Substitutions in a nanobody designed against a Corynebacterium CueP family protein

The target was a CueP family metal-binding protein from Corynebacterium, possibly a single domain of it, with the sequence: MKLRVASSVLLMATALFTSACSSTANGLAAFDGRSAEEIIEELDQTPVTERATTFRASIHADELILSDQSEQISIEMPADKFYVSVAPYTSQTHDCFYHSLTTCTGELSNAPITVTIISDSGDTIIDKSTTTFDNGFIGMWLPRNLHGTLTIEYEGLTATQPISTDSDAPTCITTTRLF

The binder was a 126-residue nanobody (VHH), which began as: QVQLVESGGGLVQAGGSLRLSCAASGLTSGIYTLAWFRRAPGKEREFVAAIDDADGSPYYADSVKGRFTISRDHAKNTVSLQMNSLRPEDTAVYYCAARKNFGGLESYNPDEYAYWGQGTRVTVSA

Predicted starting complex, target first:
Amino acid sequence: MKLRVASSVLLMATALFTSACSSTANGLAAFDGRSAEEIIEELDQTPVTERATTFRASIHADELILSDQSEQISIEMPADKFYVSVAPYTSQTHDCFYHSLTTCTGELSNAPITVTIISDSGDTIIDKSTTTFDNGFIGMWLPRNLHGTLTIEYEGLTATQPISTDSDAPTCITTTRLF
Amino acid sequence: QVQLVESGGGLVQAGGSLRLSCAASGLTSGIYTLAWFRRAPGKEREFVAAIDDADGSPYYADSVKGRFTISRDHAKNTVSLQMNSLRPEDTAVYYCAARKNFGGLESYNPDEYAYWGQGTRVTVSA
């Protein structure tokens, strides 16, 4: 027989806070639990004058990468679709491969355009009238592994070029010159 | 494992041109700054040029502006330095370097770069 009492003495183990980290160094915590789609919709449509200056957000084929002064984090992109941003232009452009939601700026902000994407097999993927974002880009979710032709019209001017959404394709297209 | 391998160095006459290339492999996912530094004999490493992978912006030391062009080829995973109008003062070992880009920091300081190539020698004769 045997019994009792020893268990009641061990409850003196208080959970001490081992919080040694400064929470002010992790500005990316606001993105915890948010999907890539939600973040992209918010940030790509933010007016240029209101964009955050404390972090960067870069769009890659398979991940959204967020970076601040102390860390980078990666949020998985949807497996079935590819986000690409196009900045049509008439006179001025910049070099770009990965779209930056916080720093990329195109010439034609808030511009009414038509966008057409026809696949190499002849299917219409996109055919719409829309308006470029304040940052001068139009962002589109496309099927992955698409090969086709992009056409943009703006005020009687037209641009046509190849487009692809392979895993090594650019997410930023700044080569779309209107004539 | 990150590896940076430079090529394209050599001997050239003043006023000539060279193109350096840096093959970058093993970079983990992330936003990087890729840069060229150089070290002349008896001197400290000095910044030459950088490219910010987040938006493609190039940066140059004042001594090379207008003569050197940095470029990035994402398909080949290379960063290149086109060096035109070379001067004897450009004689140095040229190093490719990389660091993770932490929020738009401009960095001319070699101590902030985590990854370095072995270097390629450029000699510019009078």

The site on the target combined strand residues (R56, S58, E63, I65, S67 and Q72) with loop residues that included T54, F55, H60, D68, Q69, F97, Y98, S100 and T103. Numbering ran sequentially along each chain and followed no antibody scheme. All structures and effects described here were computed predictions, and none was measured.

In the starting model, S29 of binder CDR1 hydrogen-bonded to target E63, and binder I31 rested against target S58 and I65. In CDR2, D52 formed a salt bridge with target R56, and D55 hydrogen-bonded to target T103. Framework H74 lay against target F97 and Y98, while CDR3 residues 101 to 103 ran along the target segment from S67 to Q72.

The first design changed A to D at position 54, in CDR2, and was expected to enhance affinity greatly. Alanine had only grazed the target, whereas aspartate formed a salt bridge with target R56 and hydrogen bonds to target S58 and S100. A short, negatively charged side chain appeared well matched to an arginine flanked by hydroxyl groups. This design became the current lead.

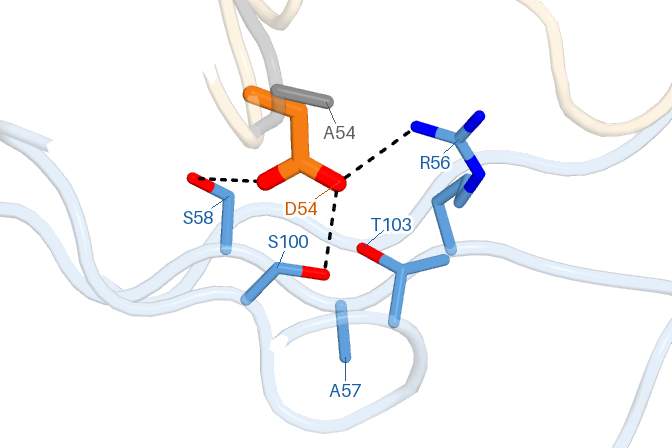
A to D at binder position 54, with the old side chain gray, the new one orange, and target residues including R56, S58 and S100 blue. Dashes in these pictures mark polar contacts in a single prediction; a bond that most other predictions lack is treated as absent in the text.

Substituting L to H at position 105, in CDR3, was expected to reduce affinity, and leucine was retained. Leucine had made no consistent contact. Histidine hydrogen-bonded to target R56, but binder D54 lost its bond to target S58. A further partner for the arginine may have disturbed the polar network around it.

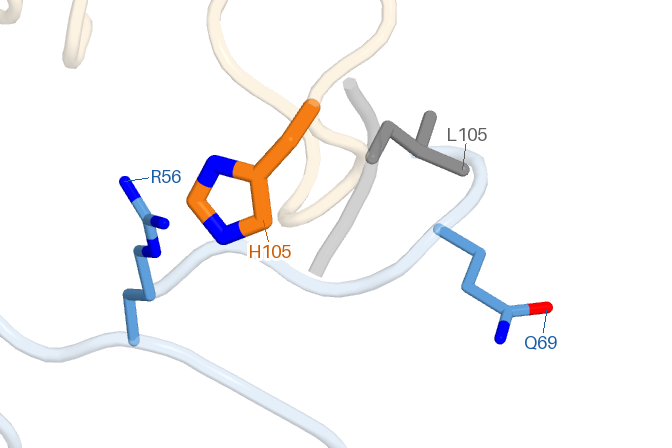
L to H at binder position 105, with target R56 and Q69.

For I to F at position 31, in CDR1, a large reduction in affinity was expected. The ring kept contact with target S58 and I65 and reached R56 and S67, but the backbone bond to target Q72 disappeared and the nanobody shifted. Binder D52 lost its salt bridge and binder D54 both bonds to serine. Despite new contacts elsewhere, accommodating the ring seemed to pull CDR2 out of place.

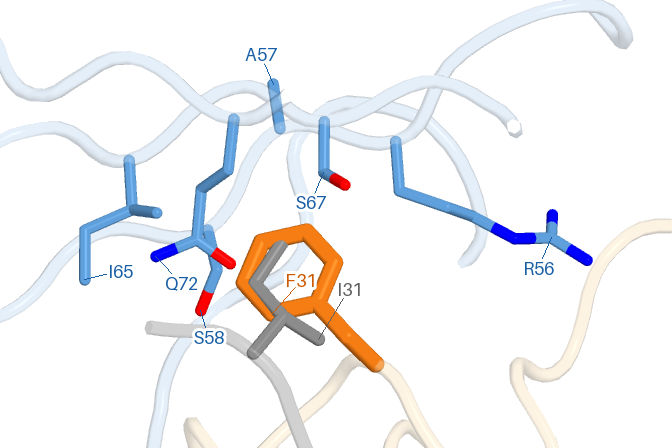
I to F at binder position 31, among target R56, S58, I65, S67 and Q72.

Changing G to L at position 103, in CDR3, was expected to leave affinity essentially unchanged. Glycine had made only light contact, while leucine lay against target T54, F55, R56, D68 and Q69 and shared a backbone hydrogen bond with D68. Binder D54 lost its bond to target S58. The broader contact brought no evident net benefit, and glycine was kept.

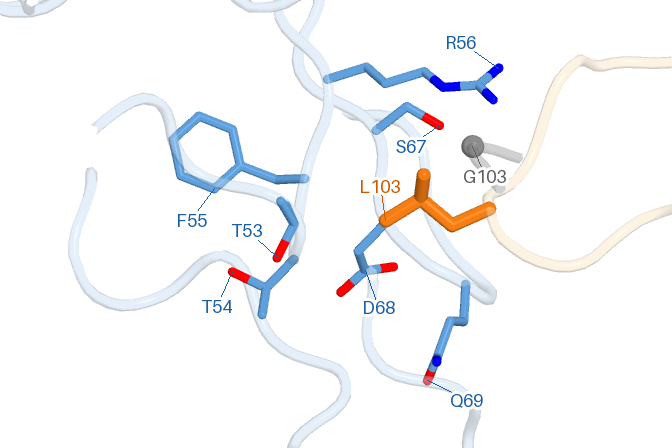
G to L at binder position 103, beside target T54, F55, R56, D68 and Q69.

The substitution of D to E at position 52, in CDR2, was expected to enhance affinity. The longer side chain gave up the salt bridge and only brushed target R56. Nearby, binder D54 lost its bond to target S100 but gained backbone hydrogen bonds with target F97 and Y98, along with packing against Y98. The benefit was therefore probably indirect, arising from a better seating of the loop. The current lead now carried E52 and D54.

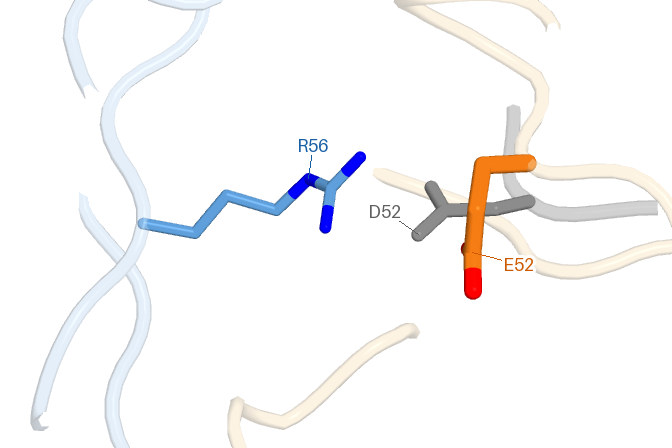
D to E at binder position 52, with target R56.

A design with I to Y at position 31 was expected to reduce affinity sharply. Isoleucine had contacted target R56, S58 and I65; tyrosine lay against target H60, I65 and Q72 and hydrogen-bonded to E63. Binder S29 lost its own bond to that glutamate, and binder K100 and N101 lost contacts with target Q72. The phenol apparently gained its interactions at the expense of other residues.

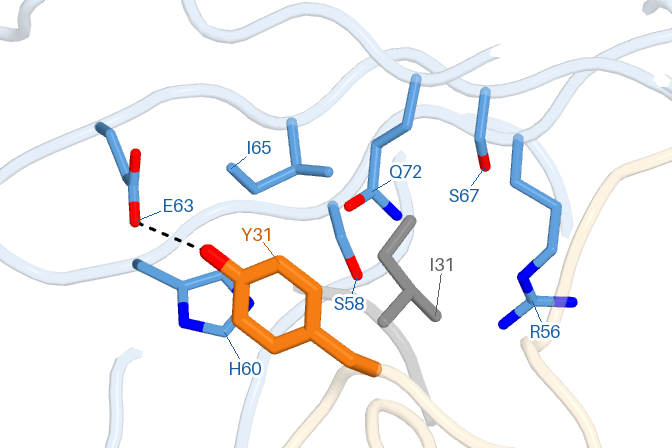
I to Y at binder position 31, near target H60, E63, I65 and Q72.

Affinity was expected to fall greatly with D to H at position 54. Histidine still hydrogen-bonded to target R56, but lacked the salt bridge and the backbone bonds to target F97 and Y98. Binder D55 also lost the salt bridge it made to that arginine in the current lead, although binder E52 gained one. A bulkier, largely neutral ring seemed a poor replacement for the carboxylate.

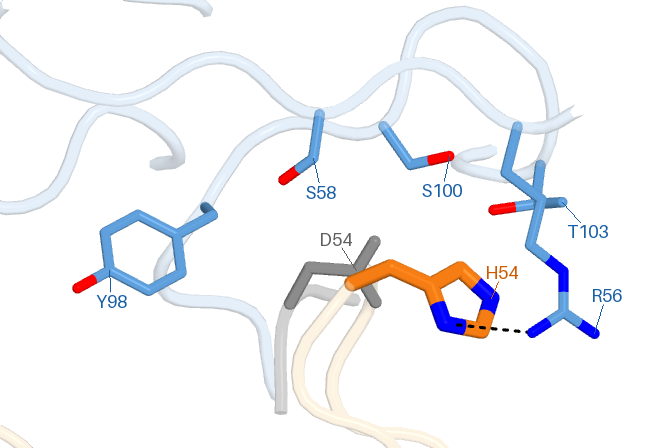
D to H at binder position 54, with target R56, S58 and Y98.

The next design, D to E at position 55 in CDR2, was expected to reduce affinity substantially. Aspartate had linked target R56 and T103 through a salt bridge and a hydrogen bond, whereas glutamate only skimmed the surface. Neighbouring binder D54 lost its backbone bonds to target F97 and Y98. Because the charge was unchanged, the extra methylene was the likely cause.

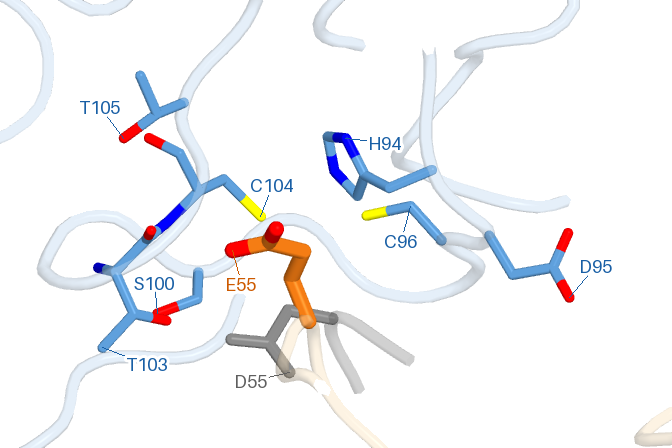
D to E at binder position 55, near target H94, D95, S100, T103 and C104.

With D to L at position 54, a large reduction in affinity was expected. No reliable binding arrangement was predicted, so the contacts of leucine could not be assigned. Although similar to aspartate in shape, leucine has no charge to pair with target R56, which plausibly contributed.

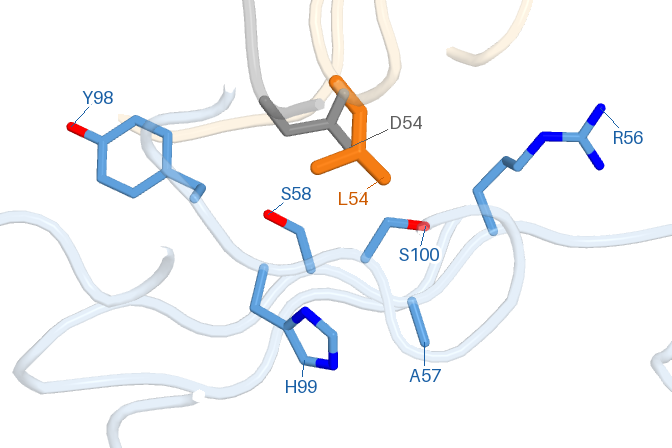
D to L at binder position 54, with target R56, S58, Y98 and S100.

Shortening I to V at position 31 was expected to reduce affinity, though less than the aromatic substitutions there. Valine preserved the contact with target I65 and the backbone bond to target Q72, but no longer packed against target R56 or S58. Binder N101 and F102 lost backbone bonds to the target, suggesting that even one methyl group in CDR1 influenced how CDR3 settled.

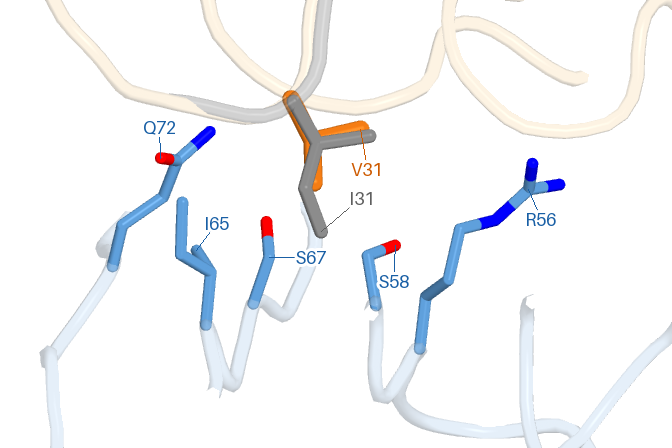
I to V at binder position 31, among target R56, S58, I65, S67 and Q72.

Exchanging I to Q at position 31 was expected to reduce affinity greatly. Glutamine touched target I65 and hydrogen-bonded to target Q72, but gave up the packing against target R56 and S58. As with tyrosine, binder S29, K100 and N101 lost contacts. A flexible polar chain apparently could not stand in for a compact hydrophobic one.

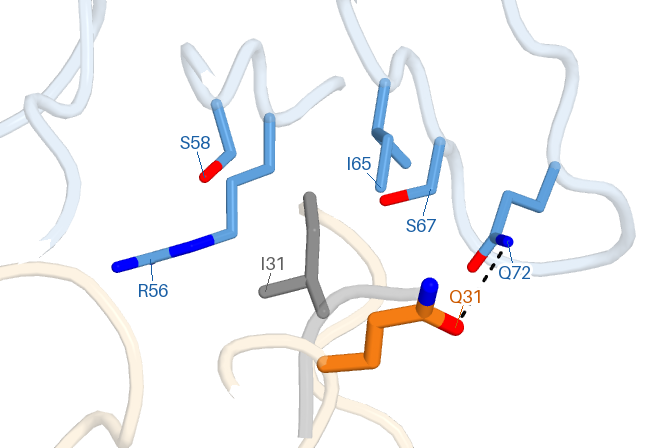
I to Q at binder position 31, with target S58, I65 and Q72.

Reverting D to A at position 54, now alongside binder E52, was expected to reduce affinity steeply. Alanine made only glancing contact, without the salt bridge to target R56 or the backbone bonds to target F97 and Y98. Binder D55 lost its salt bridge as well, implying that D54 helped to position its neighbour.

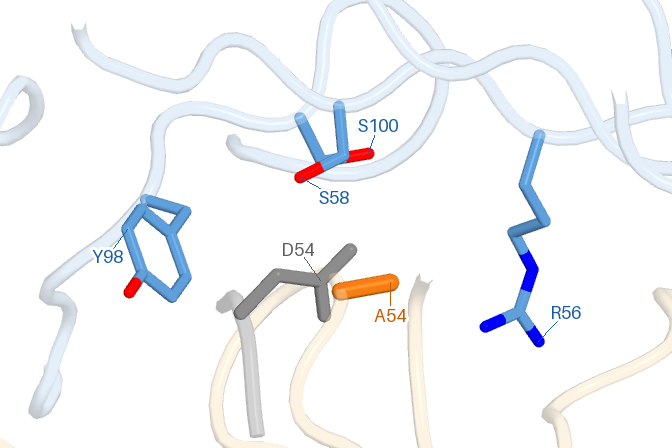
D to A at binder position 54, with target R56, S58, Y98 and S100.

The substitution of D to N at position 54 was expected to reduce affinity by a wide margin. The nanobody could not be placed with confidence, leaving no new contacts to interpret. Asparagine nearly matches aspartate in size and can form hydrogen bonds, so the result pointed to a need for the negative charge.

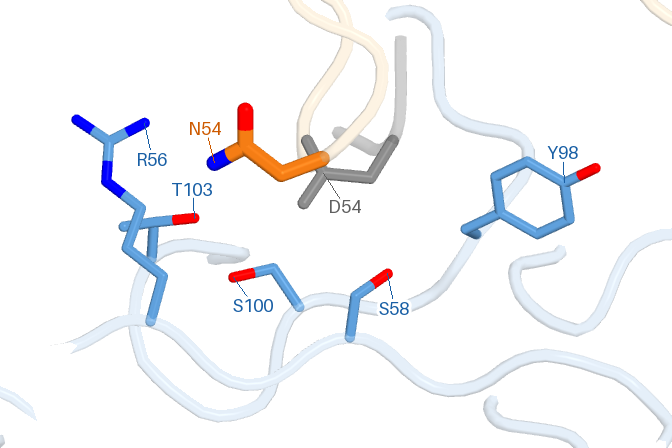
D to N at binder position 54, near target R56, S58 and S100.

For G to L at position 30, in CDR1, affinity was expected to be greatly reduced. Glycine had sat lightly by target H60, I65 and Q72. Leucine pressed against Q72, while binder K100 lost its contact with that residue and binder F102 lost contacts with target Q69 and S70. The side chain may have crowded CDR3, or CDR1 may have needed the backbone freedom of glycine. The current lead still differed from the start only by E52 and D54.

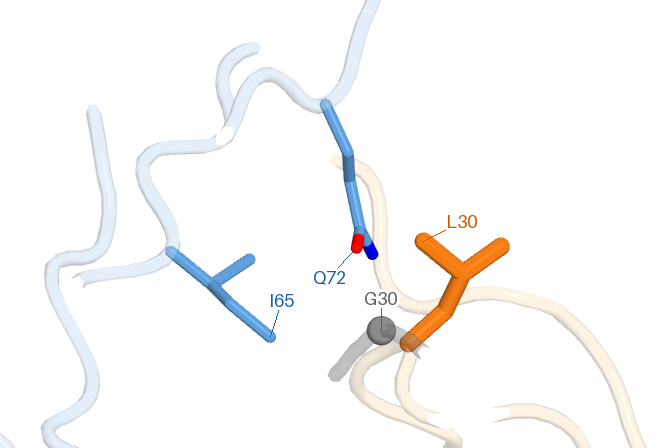
G to L at binder position 30, beside target I65 and Q72.

Changing N to S at position 101, in CDR3, was expected to enhance affinity. Asparagine had bonded through its backbone to target S67 and Q72; serine instead hydrogen-bonded to target Q69. Binder R99 also gained a bond to Q69, binder K100 a backbone bond to target Q72, and binder E52 a salt bridge with target R56, although binder F102 lost some contacts. The small polar side chain probably allowed a more favorable arrangement of the loop. S101 joined E52 and D54 in the current lead.

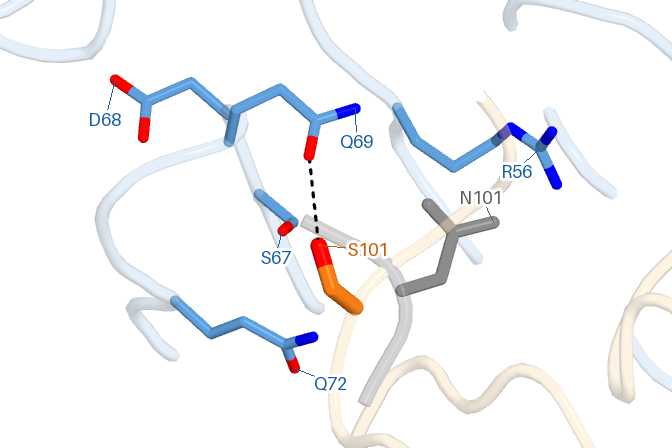
N to S at binder position 101, with target S67, Q69 and Q72.

On this background, D to A at position 54 was expected to reduce affinity greatly. Alanine touched target R56 but made none of the polar bonds of aspartate. Binder D55 lost its salt bridge and binder K100 its backbone bond to target Q72, so the rearranged CDR3 did not appear to compensate for the missing carboxylate.

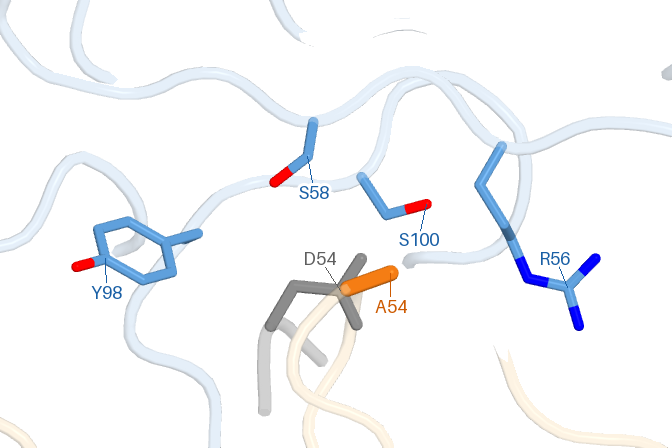
D to A at binder position 54, among target R56, S58, Y98 and S100.

A design with K to S at position 100, in CDR3, was expected to reduce affinity. Lysine had lain against target Q72 and bonded to it through the backbone, whereas serine scarcely reached it. Binder R99 and S101 lost their bonds to target Q69, and binder E52 its salt bridge. The long lysine side chain may have steadied the loop through packing, and it was retained.

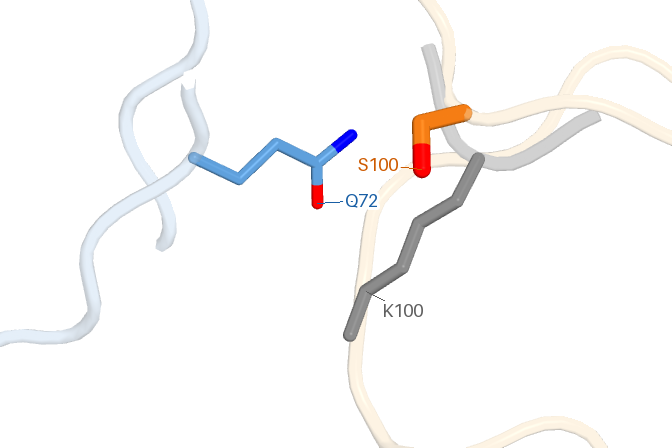
K to S at binder position 100, with target Q72.

The best design overall combined D to E at position 52, A to D at position 54 and N to S at position 101. Its interface was predicted with confidence, and its affinity was expected to be greatly enhanced over the start. Its sequence was: QVQLVESGGGLVQAGGSLRLSCAASGLTSGIYTLAWFRRAPGKEREFVAAIEDDDGSPYYADSVKGRFTISRDHAKNTVSLQMNSLRPEDTAVYYCAARKSFGGLESYNPDEYAYWGQGTRVTVSA

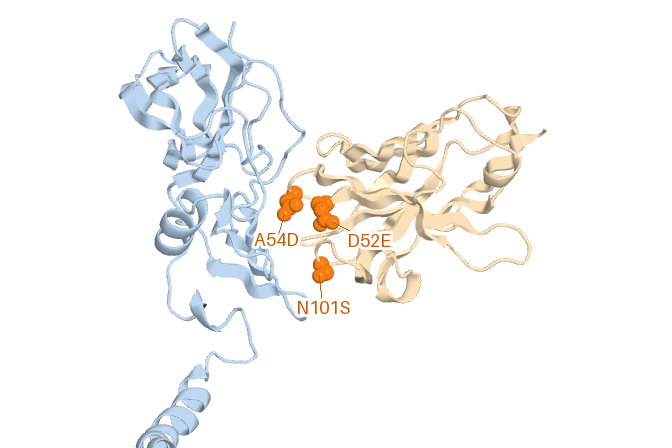
The whole final complex, with the target pale blue, the binder pale orange and the side chains that differ from the start as orange spheres.

Taken together, the predictions favored an acidic CDR2 gathered around target R56, with glutamate at binder position 52 and aspartates at 54 and 55. Position 54 preferred aspartate over alanine, histidine, leucine and even asparagine. Length mattered as well as charge, since the same extension to glutamate improved predicted affinity at 52 and greatly lowered it at 55.

In CDR1, the predictions favored glycine at 30 and isoleucine at 31, against target S58 and I65; aromatic, polar or shorter replacements for that isoleucine fared worse. In CDR3, they favored the long lysine at 100 beside target Q72 and the small, polar serine at 101 beside target Q69, tolerated leucine at 103, and disfavored histidine at 105. Across the site, they generally weighed against side chains that gained a local contact while disrupting the hydrogen bonds and salt bridges of other binder residues.